Designing a minibinder against ribose 5-phosphate isomerase B

Our target is a bacterial ribose 5-phosphate isomerase B, an enzyme that interconverts ribose 5-phosphate and ribulose 5-phosphate.

Here is its sequence: MIGIASDHAGVDLKSFLIADLSRTGQPIRDFGPSGTESVDYPDFAQSLCRELQSGQVSRGILICGSGIGMSIAANRFRGVRAALVWNRETAALSRQHNNSNILVLPARFLDKPTALDIVNIWLSTDFEGGRHTRRVEKIELPG

The site centres on the target helix from V11 to R23. Beside it lie a strand, I28 to D30, a loop, P33 to T36, and K112 from another helix.

We start from this 69-residue minibinder: SLKEEEELLIMAENLIRNMEYQTRKMIEVIENGFDEKKFMKYLEIFLRLLIAYIEVRQRIAEARRRRRQ

Predicted complex (target, then binder):
């Protein structure tokens, strides 16, 4: 189960990705917005990140205009490794080297085919482990 | 399995809610002086969601049949 959420700037891209990912058989859960609720981007990031921490979703996708706010908010959560990416190379590296578990997409700077390509690469790329494991473990601060 | 059907039902609900959102955007375009380019953008997303919804409903029906056999 993969989670997905956006702010209002990312909803069209989120809807597009949900449509395509739902057709591939990838279990996906939308954390919002999808209705008329008036909430801010930190609220959607919080909902998805808490479900990631609990193990209810295995990875997540966050979408906003620039991606910066979502990245900042998501990385406040322990165990979350949110990667802001906008090309397939950084999407792959974020998995291979950094074990990213949240993909952050900047809707203002991506067309829909490019975003889908990034998502597919990110979903299909494994963490390499090895020397990267120790470095990733140092990300979490004591106390 | 029941878990498979539950996940598919969550996906179907997501698709319905996203179709509702895109419909509201289309209505806004109509009410605010009908910009064809904006309308077609929302319509395209809506149609993609509808196709995905039909496919998810077919998978739900298949999962239910497998449990009866």
């Amino acid at each position: 189960m993969i989670g997905i959420a956006s702010d209002h700037a990312g909803v069209d891209l989120k809807s597009f990705l949900i449509a395509d990912l739902s057709r591939t058989g990838q279990p996906i859960r939308d954390f919002g917005p999808s209705g008329t609720e008036s909430v801010d981007y930190p609220d959607f990031a919080q909902s998805l990140c808490r479900e990631l921490q609990s193990g209810q979703v295995s990875r997540g996708i966050l979408i906003c205009g620039s991606g910066i706010g979502m990245s900042i908010a998501a990385n406040r959560f322990r165990g979350v490794r949110a990667a802001l990416v906008w090309n397939r190379e950084t999407a792959a590296l974020s998995r291979q080297h950094n074990n990213s578990n949240i993909l952050v997409l900047p809707a203002r700077f991506l067309d829909k085919p490019t975003a889908l390509d990034i998502v597919n690469i990110w979903l299909s790329t494994d963490f390499e482990g090895g020397r990267h494991t120790r470095r990733v473990e140092k990300i979490e601060l004591p106390g | 399995s029941l878990k498979e059907e539950e996940e598919l039902l969550i996906m179907a609900e997501n698709l319905i809610r996203n179709m509702e959102y895109q419909t509201r955007k289309m209505i806004e375009v109509i009410e605010n002086g009908f910009d064809e380019k904006k309308f077609m953008k929302y319509l395209e997303i809506f149609l993609r969601l509808l196709i995905a919804y039909i496919e998810v409903r077919q998978r739900i029906a298949e999962a239910r049949r497998r449990r009866r056999q």

It meets the target with two helices. Every structure and binding effect you will see is a model's prediction, not an experimental finding. Each mutant is made from, and compared with, the best design so far, which I call the template. All changes are in the binder.

We begin with I10→Y + N18→Y. Binder I10 rests on target R29, while N18 hydrogen-bonds to target K14, S15 and D30. Now, when it comes to this pair, predicted binding gets much worse. Both tyrosines find new hydrogen bonds to the target backbone, but position 18 loses its bond to target S15, and binder E7 and N14 lose contacts. Perhaps the large rings nudge the first helix out of place. We keep the starting design.

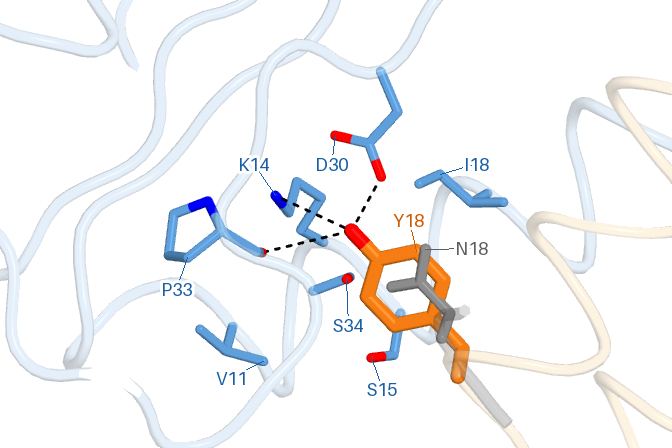
N18→Y near target K14, S15, D30 and P33, with the old side chain gray, the new one orange and target residues blue. Only one of the repeated predictions is pictured each time, with dashes for its possible hydrogen bonds; the text counts only contacts that most of the models share.

Next is N18→I + E55→Y, replacing that same asparagine and a glutamate salt-bridged to target R23. Carrying these changes, the binder is predicted to bind less well than the template. The isoleucine touches target S15, I18 and D30, and the tyrosine lies against target R23, but the hydrogen bonds and salt bridge are gone. Contact alone seems a poor substitute for polar pairing.

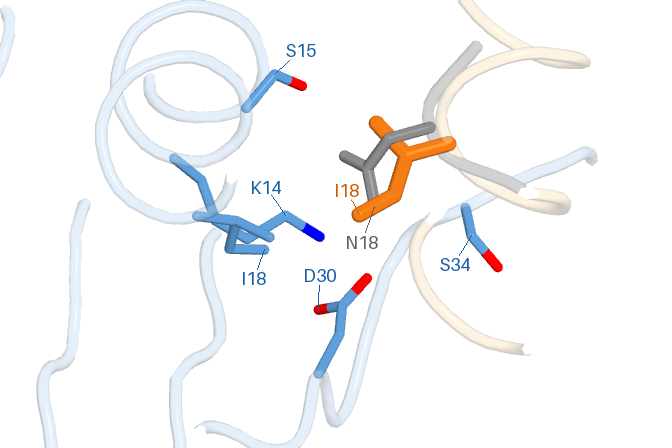
N18→I among target K14, S15, I18 and D30.

Take N18→T + R59→A. On the second helix, R59 hydrogen-bonds to the backbone of target S22 and R23. Introducing this pair sharply decreases predicted affinity. The threonine only touches target S15, probably being too short to reach the asparagine's other partners, and the alanine makes no lasting contact. Either loss could be responsible.

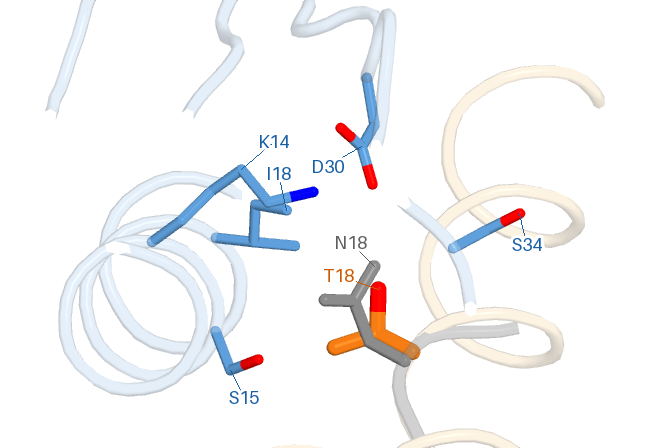
N18→T near target K14, S15 and D30.

In M11→H + Y21→N, the methionine lies against target S22, and the tyrosine against target V11 and S34. This pair greatly weakens predicted binding. The mutant cannot be placed on the target with confidence, so we have no contacts to read. My guess is that the polar replacements give up useful packing surface.

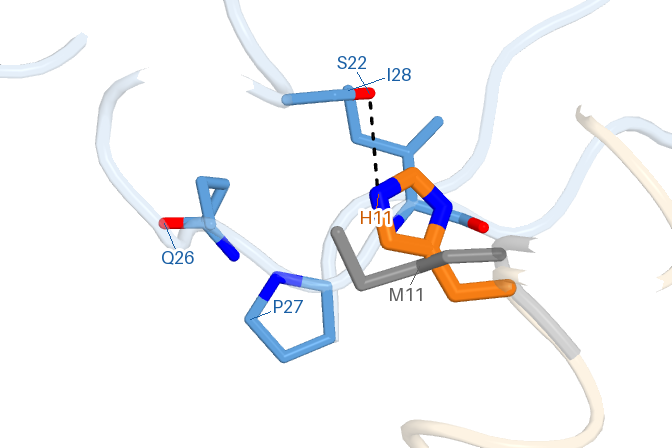
M11→H near target S22, P27 and I28.

N18→T + A52→S brings back the threonine and alters an alanine tucked against target A19 and R23. When it comes to this mutant, modelled binding gets much worse, with no reliable placement. Both threonine mutants fare poorly, which casts suspicion on that change, although the serine's hydroxyl may also be awkward in a snug spot.

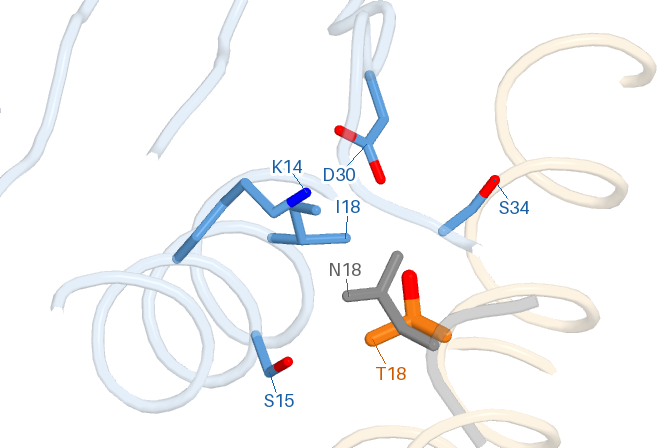
N18→T beside target S15, I18 and D30.

Now consider R17→N + N18→H. The arginine only grazes target S34, and N18 still bonds to target K14, S15 and D30. Carrying this pair, the binder improves on the template in predicted binding. The histidine keeps the hydrogen bonds to target S15 and D30 while its ring meets target K14, I18 and S34. Binder Q22 also gains a bond to target D12. With N17 still peripheral, the histidine's blend of packing and polarity is the likelier cause, though we cannot separate the two. This becomes our template.

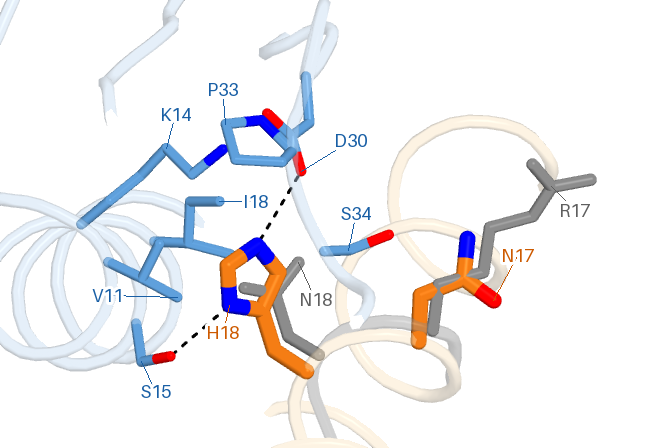
R17→N + N18→H near target K14, S15, I18, D30 and S34.

H18→R + I45→E replaces that histidine, along with an isoleucine touching target S15 and K112. Introducing these changes greatly decreases computed affinity, and the arrangement of the complex becomes uncertain. Charge repulsion is plausible, since the arginine would sit near target K14 and the glutamate near target D12.

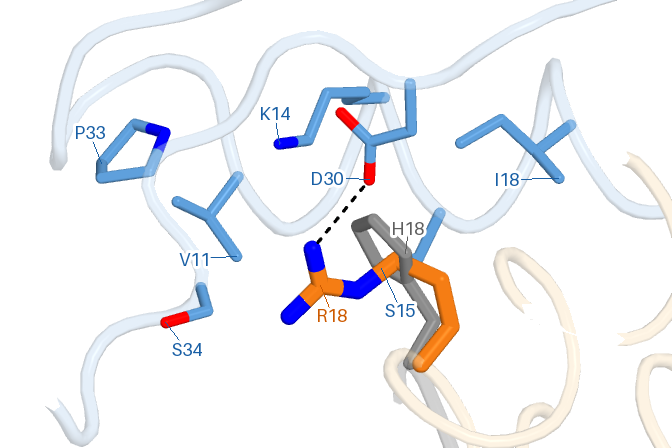
H18→R near target K14, S15 and D30.

We turn to N14→T + Y42→R. The asparagine hydrogen-bonds to the backbone of target I28 and D30, while the tyrosine just brushes target D12. The pair weakens predicted binding. The arginine gains a salt bridge to target D12, but the threonine makes neither backbone bond, and binder I10 and L15 lose their packing. That suggests N14 anchors the first helix to the strand.

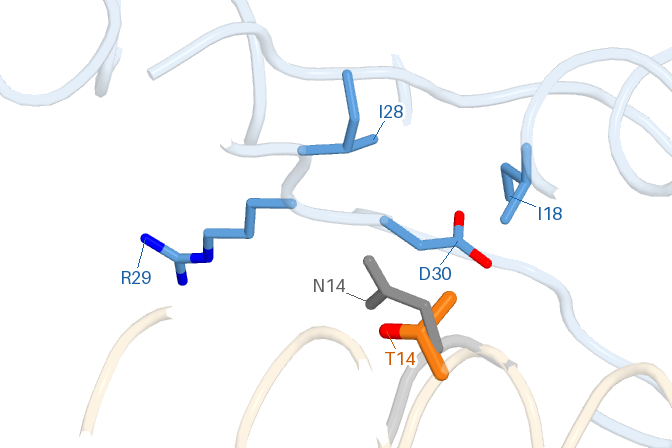
N14→T beside target I18, I28, R29 and D30.

N14→R + N17→Q changes the same strand-binding asparagine, plus the one at the fringe of target S34. Here, modelled binding gets much worse. The glutamine stays peripheral. The arginine forms salt bridges with target D30 and E37, yet it lacks the backbone bonds and brings positive charge close to target K14. Again, new salt bridges apparently cannot replace the anchor.

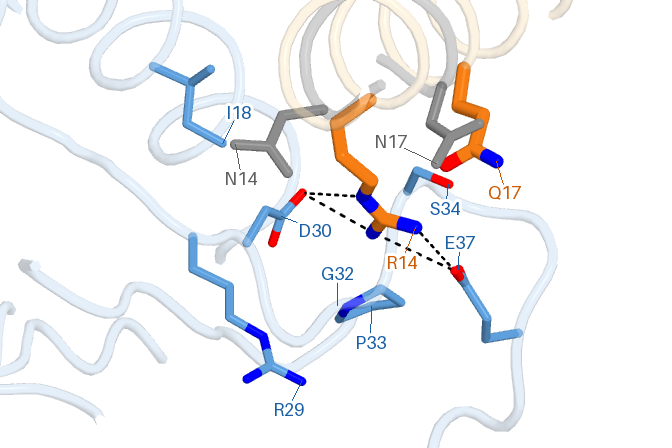
N14→R + N17→Q near target D30, S34 and E37.

In L49→P + V56→Y, the leucine sits against target S15 and A19, and the valine hardly reaches target S22. Carrying these, the binder is severely impaired in predicted binding, and its position is unresolved. Proline lacks the backbone hydrogen a helix needs, so it probably distorts the second helix, though the bulky tyrosine may contribute.

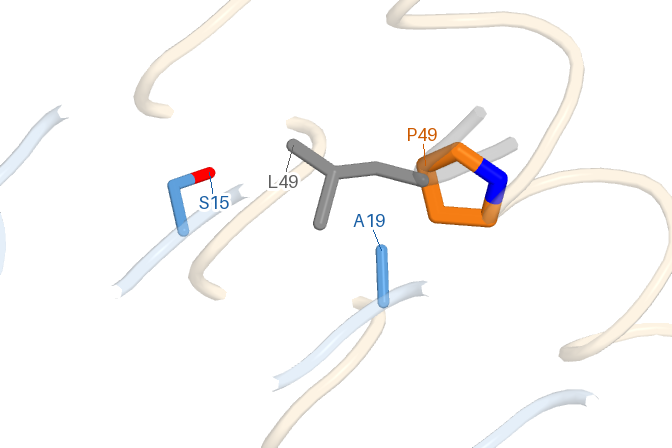
L49→P opposite target S15 and A19.

Next comes N17→E + Y21→F. N17 is near target S34, and Y21 touches target V11, S34 and G35. Introducing the pair decreases predicted affinity. The glutamate lands near the like charge of target D30, and the phenylalanine, lacking a hydroxyl, loses target S34. Both could cost something.

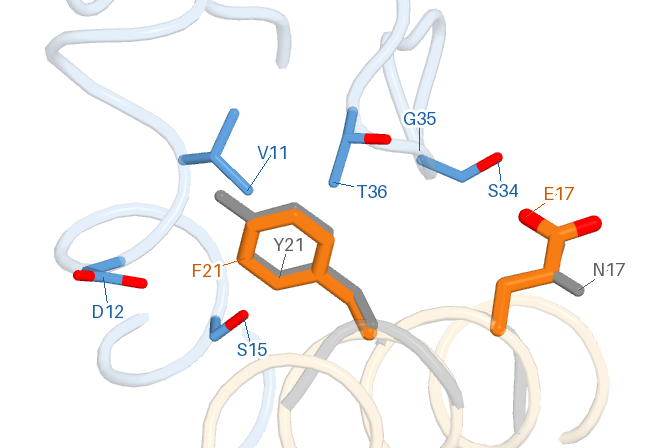
N17→E + Y21→F near target V11, S34 and G35.

With K41→F + Y42→H, both old residues only skim target D12 in this template, although K41 forms a salt bridge with it in the starting design. The pair improves predicted binding. The phenylalanine lies against target D12, while the histidine stays marginal. Binder I45 shifts its contact from target K112 to D12, and binder E44 gains a salt bridge with target K112. This edge seems to settle into a better fit, though neither change is tested alone. We carry both forward in the new template.

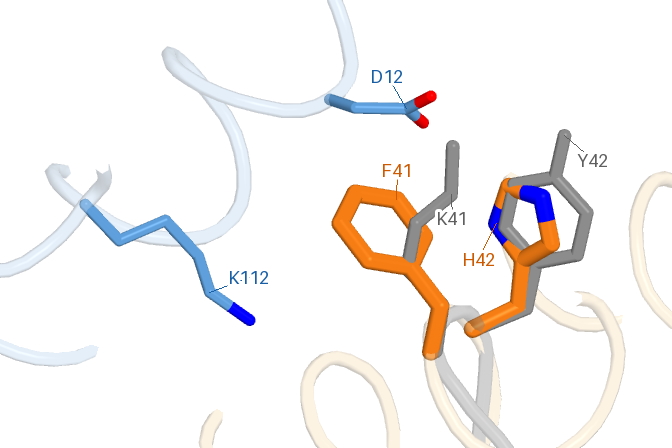
K41→F + Y42→H near target D12 and K112.

M11→L + L15→Q alters the methionine on target S22 and a leucine against target I18 and S22. When it comes to these changes, computed binding gets much worse. The new leucine contacts target P27 and I28 instead, the glutamine makes little contact, and binder N14 loses its backbone bond to target D30. This patch probably needs its original hydrophobic packing to keep the anchor seated.

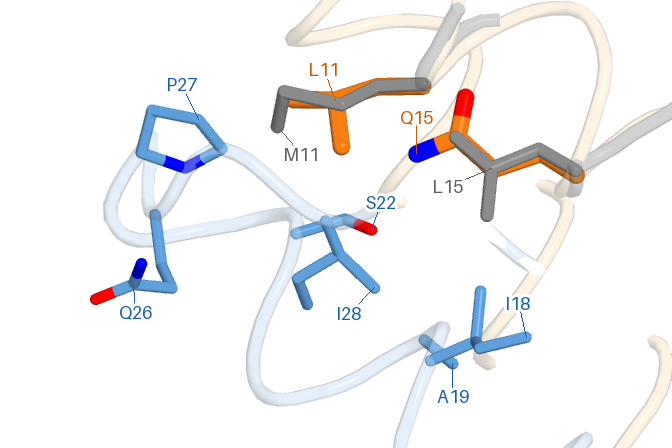
M11→L + L15→Q near target I18, S22, P27 and I28.

Consider Y21→F + F41→W, where the tyrosine touches target V11 and S34, and the phenylalanine target D12. Carrying this pair, the binder falls below the template in predicted binding. The tryptophan adds contact with target K112, but position 21 trades target S34 for G35. Both mutants with F21 lose S34 and fare worse, hinting that the tyrosine's hydroxyl helps it fit this loop.

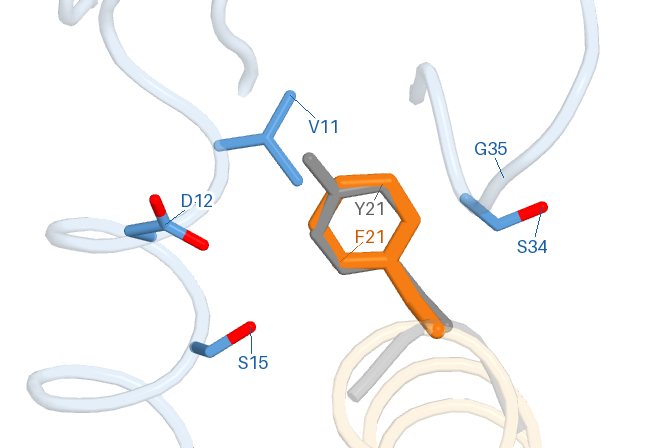
Y21→F near target V11, S34 and G35.

In Q22→L + R48→K, the glutamine hydrogen-bonds to target D12 and S15, and the arginine lies on target F16 while pairing with target D20. Introducing these changes decreases modelled affinity. The leucine cannot make those bonds, and the lysine keeps F16 but loses the salt bridge. A new bond from binder Y21 to target D12 apparently does not compensate. Keeping a charge need not keep its geometry.

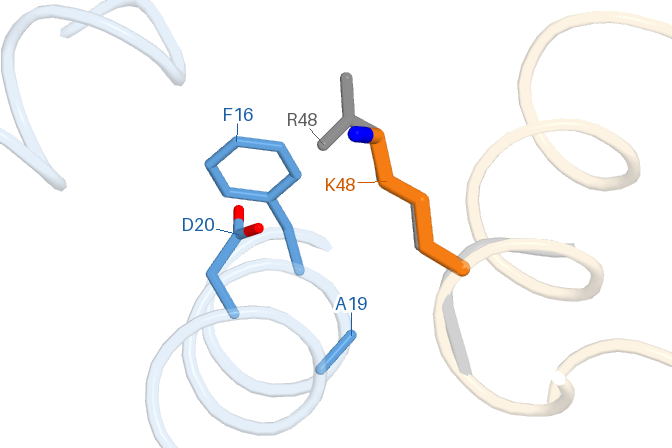
R48→K beside target F16, A19 and D20.

E44→Y + E55→N replaces glutamates salt-bridged to target K112 and R23, respectively. The pair has essentially no effect on predicted binding. Both bridges disappear, while the tyrosine meets target F16, binder F41 reaches target K112, and binder M11 reaches target P27. The new packing may offset the losses, or these bridges may be worth little. The template stays.

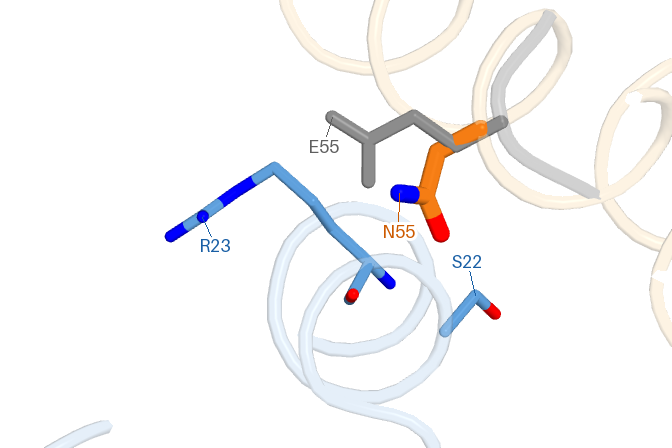
E55→N near target S22 and R23.

Our best design therefore carries R17→N + N18→H + K41→F + Y42→H. It is predicted to bind far better than the starting design, with a confidently modelled interface.

Here is its sequence: SLKEEEELLIMAENLINHMEYQTRKMIEVIENGFDEKKFMFHLEIFLRLLIAYIEVRQRIAEARRRRRQ

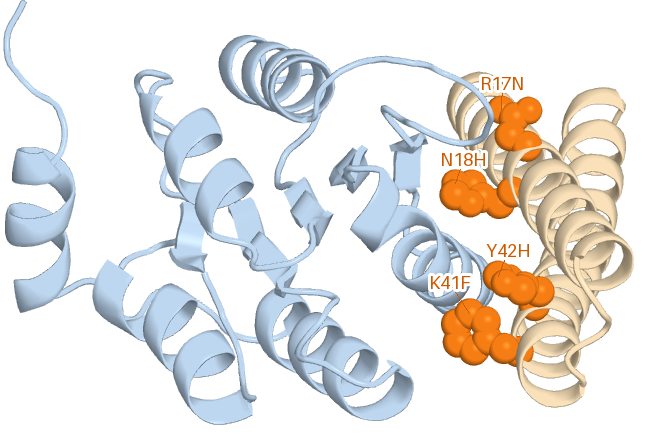
The final complex, with the target pale blue, the binder pale orange and the side chains that differ from the start as orange spheres.

So what does this target want? Since the changes come in pairs, each preference is an inference. On the binder's first helix, the predictions favor asparagine at 14, bonded to the backbone of the target strand, and a compact polar ring at 18, where histidine packs while bonding to target S15 and D30. Around these, they favor hydrophobic M11 and L15 against target S22 and I18, tyrosine at 21 by target V11 and S34, and glutamine at 22 for target D12 and S15.

On the second helix, they favor the F41 and H42 combination near target D12, nonpolar I45, L49 and A52 along the target helix, and arginines at 48 and 59 to reach target D20 and the backbone of target S22 and R23. The salt bridges from binder E44 and E55 look more negotiable.

The predictions argue against proline within a binding helix, like charges near target K14 or D30, and polar replacements in the hydrophobic patches. Above all, they discourage giving up the hydrogen bonds at binder positions 14 and 18 in exchange for bulk or a new salt bridge.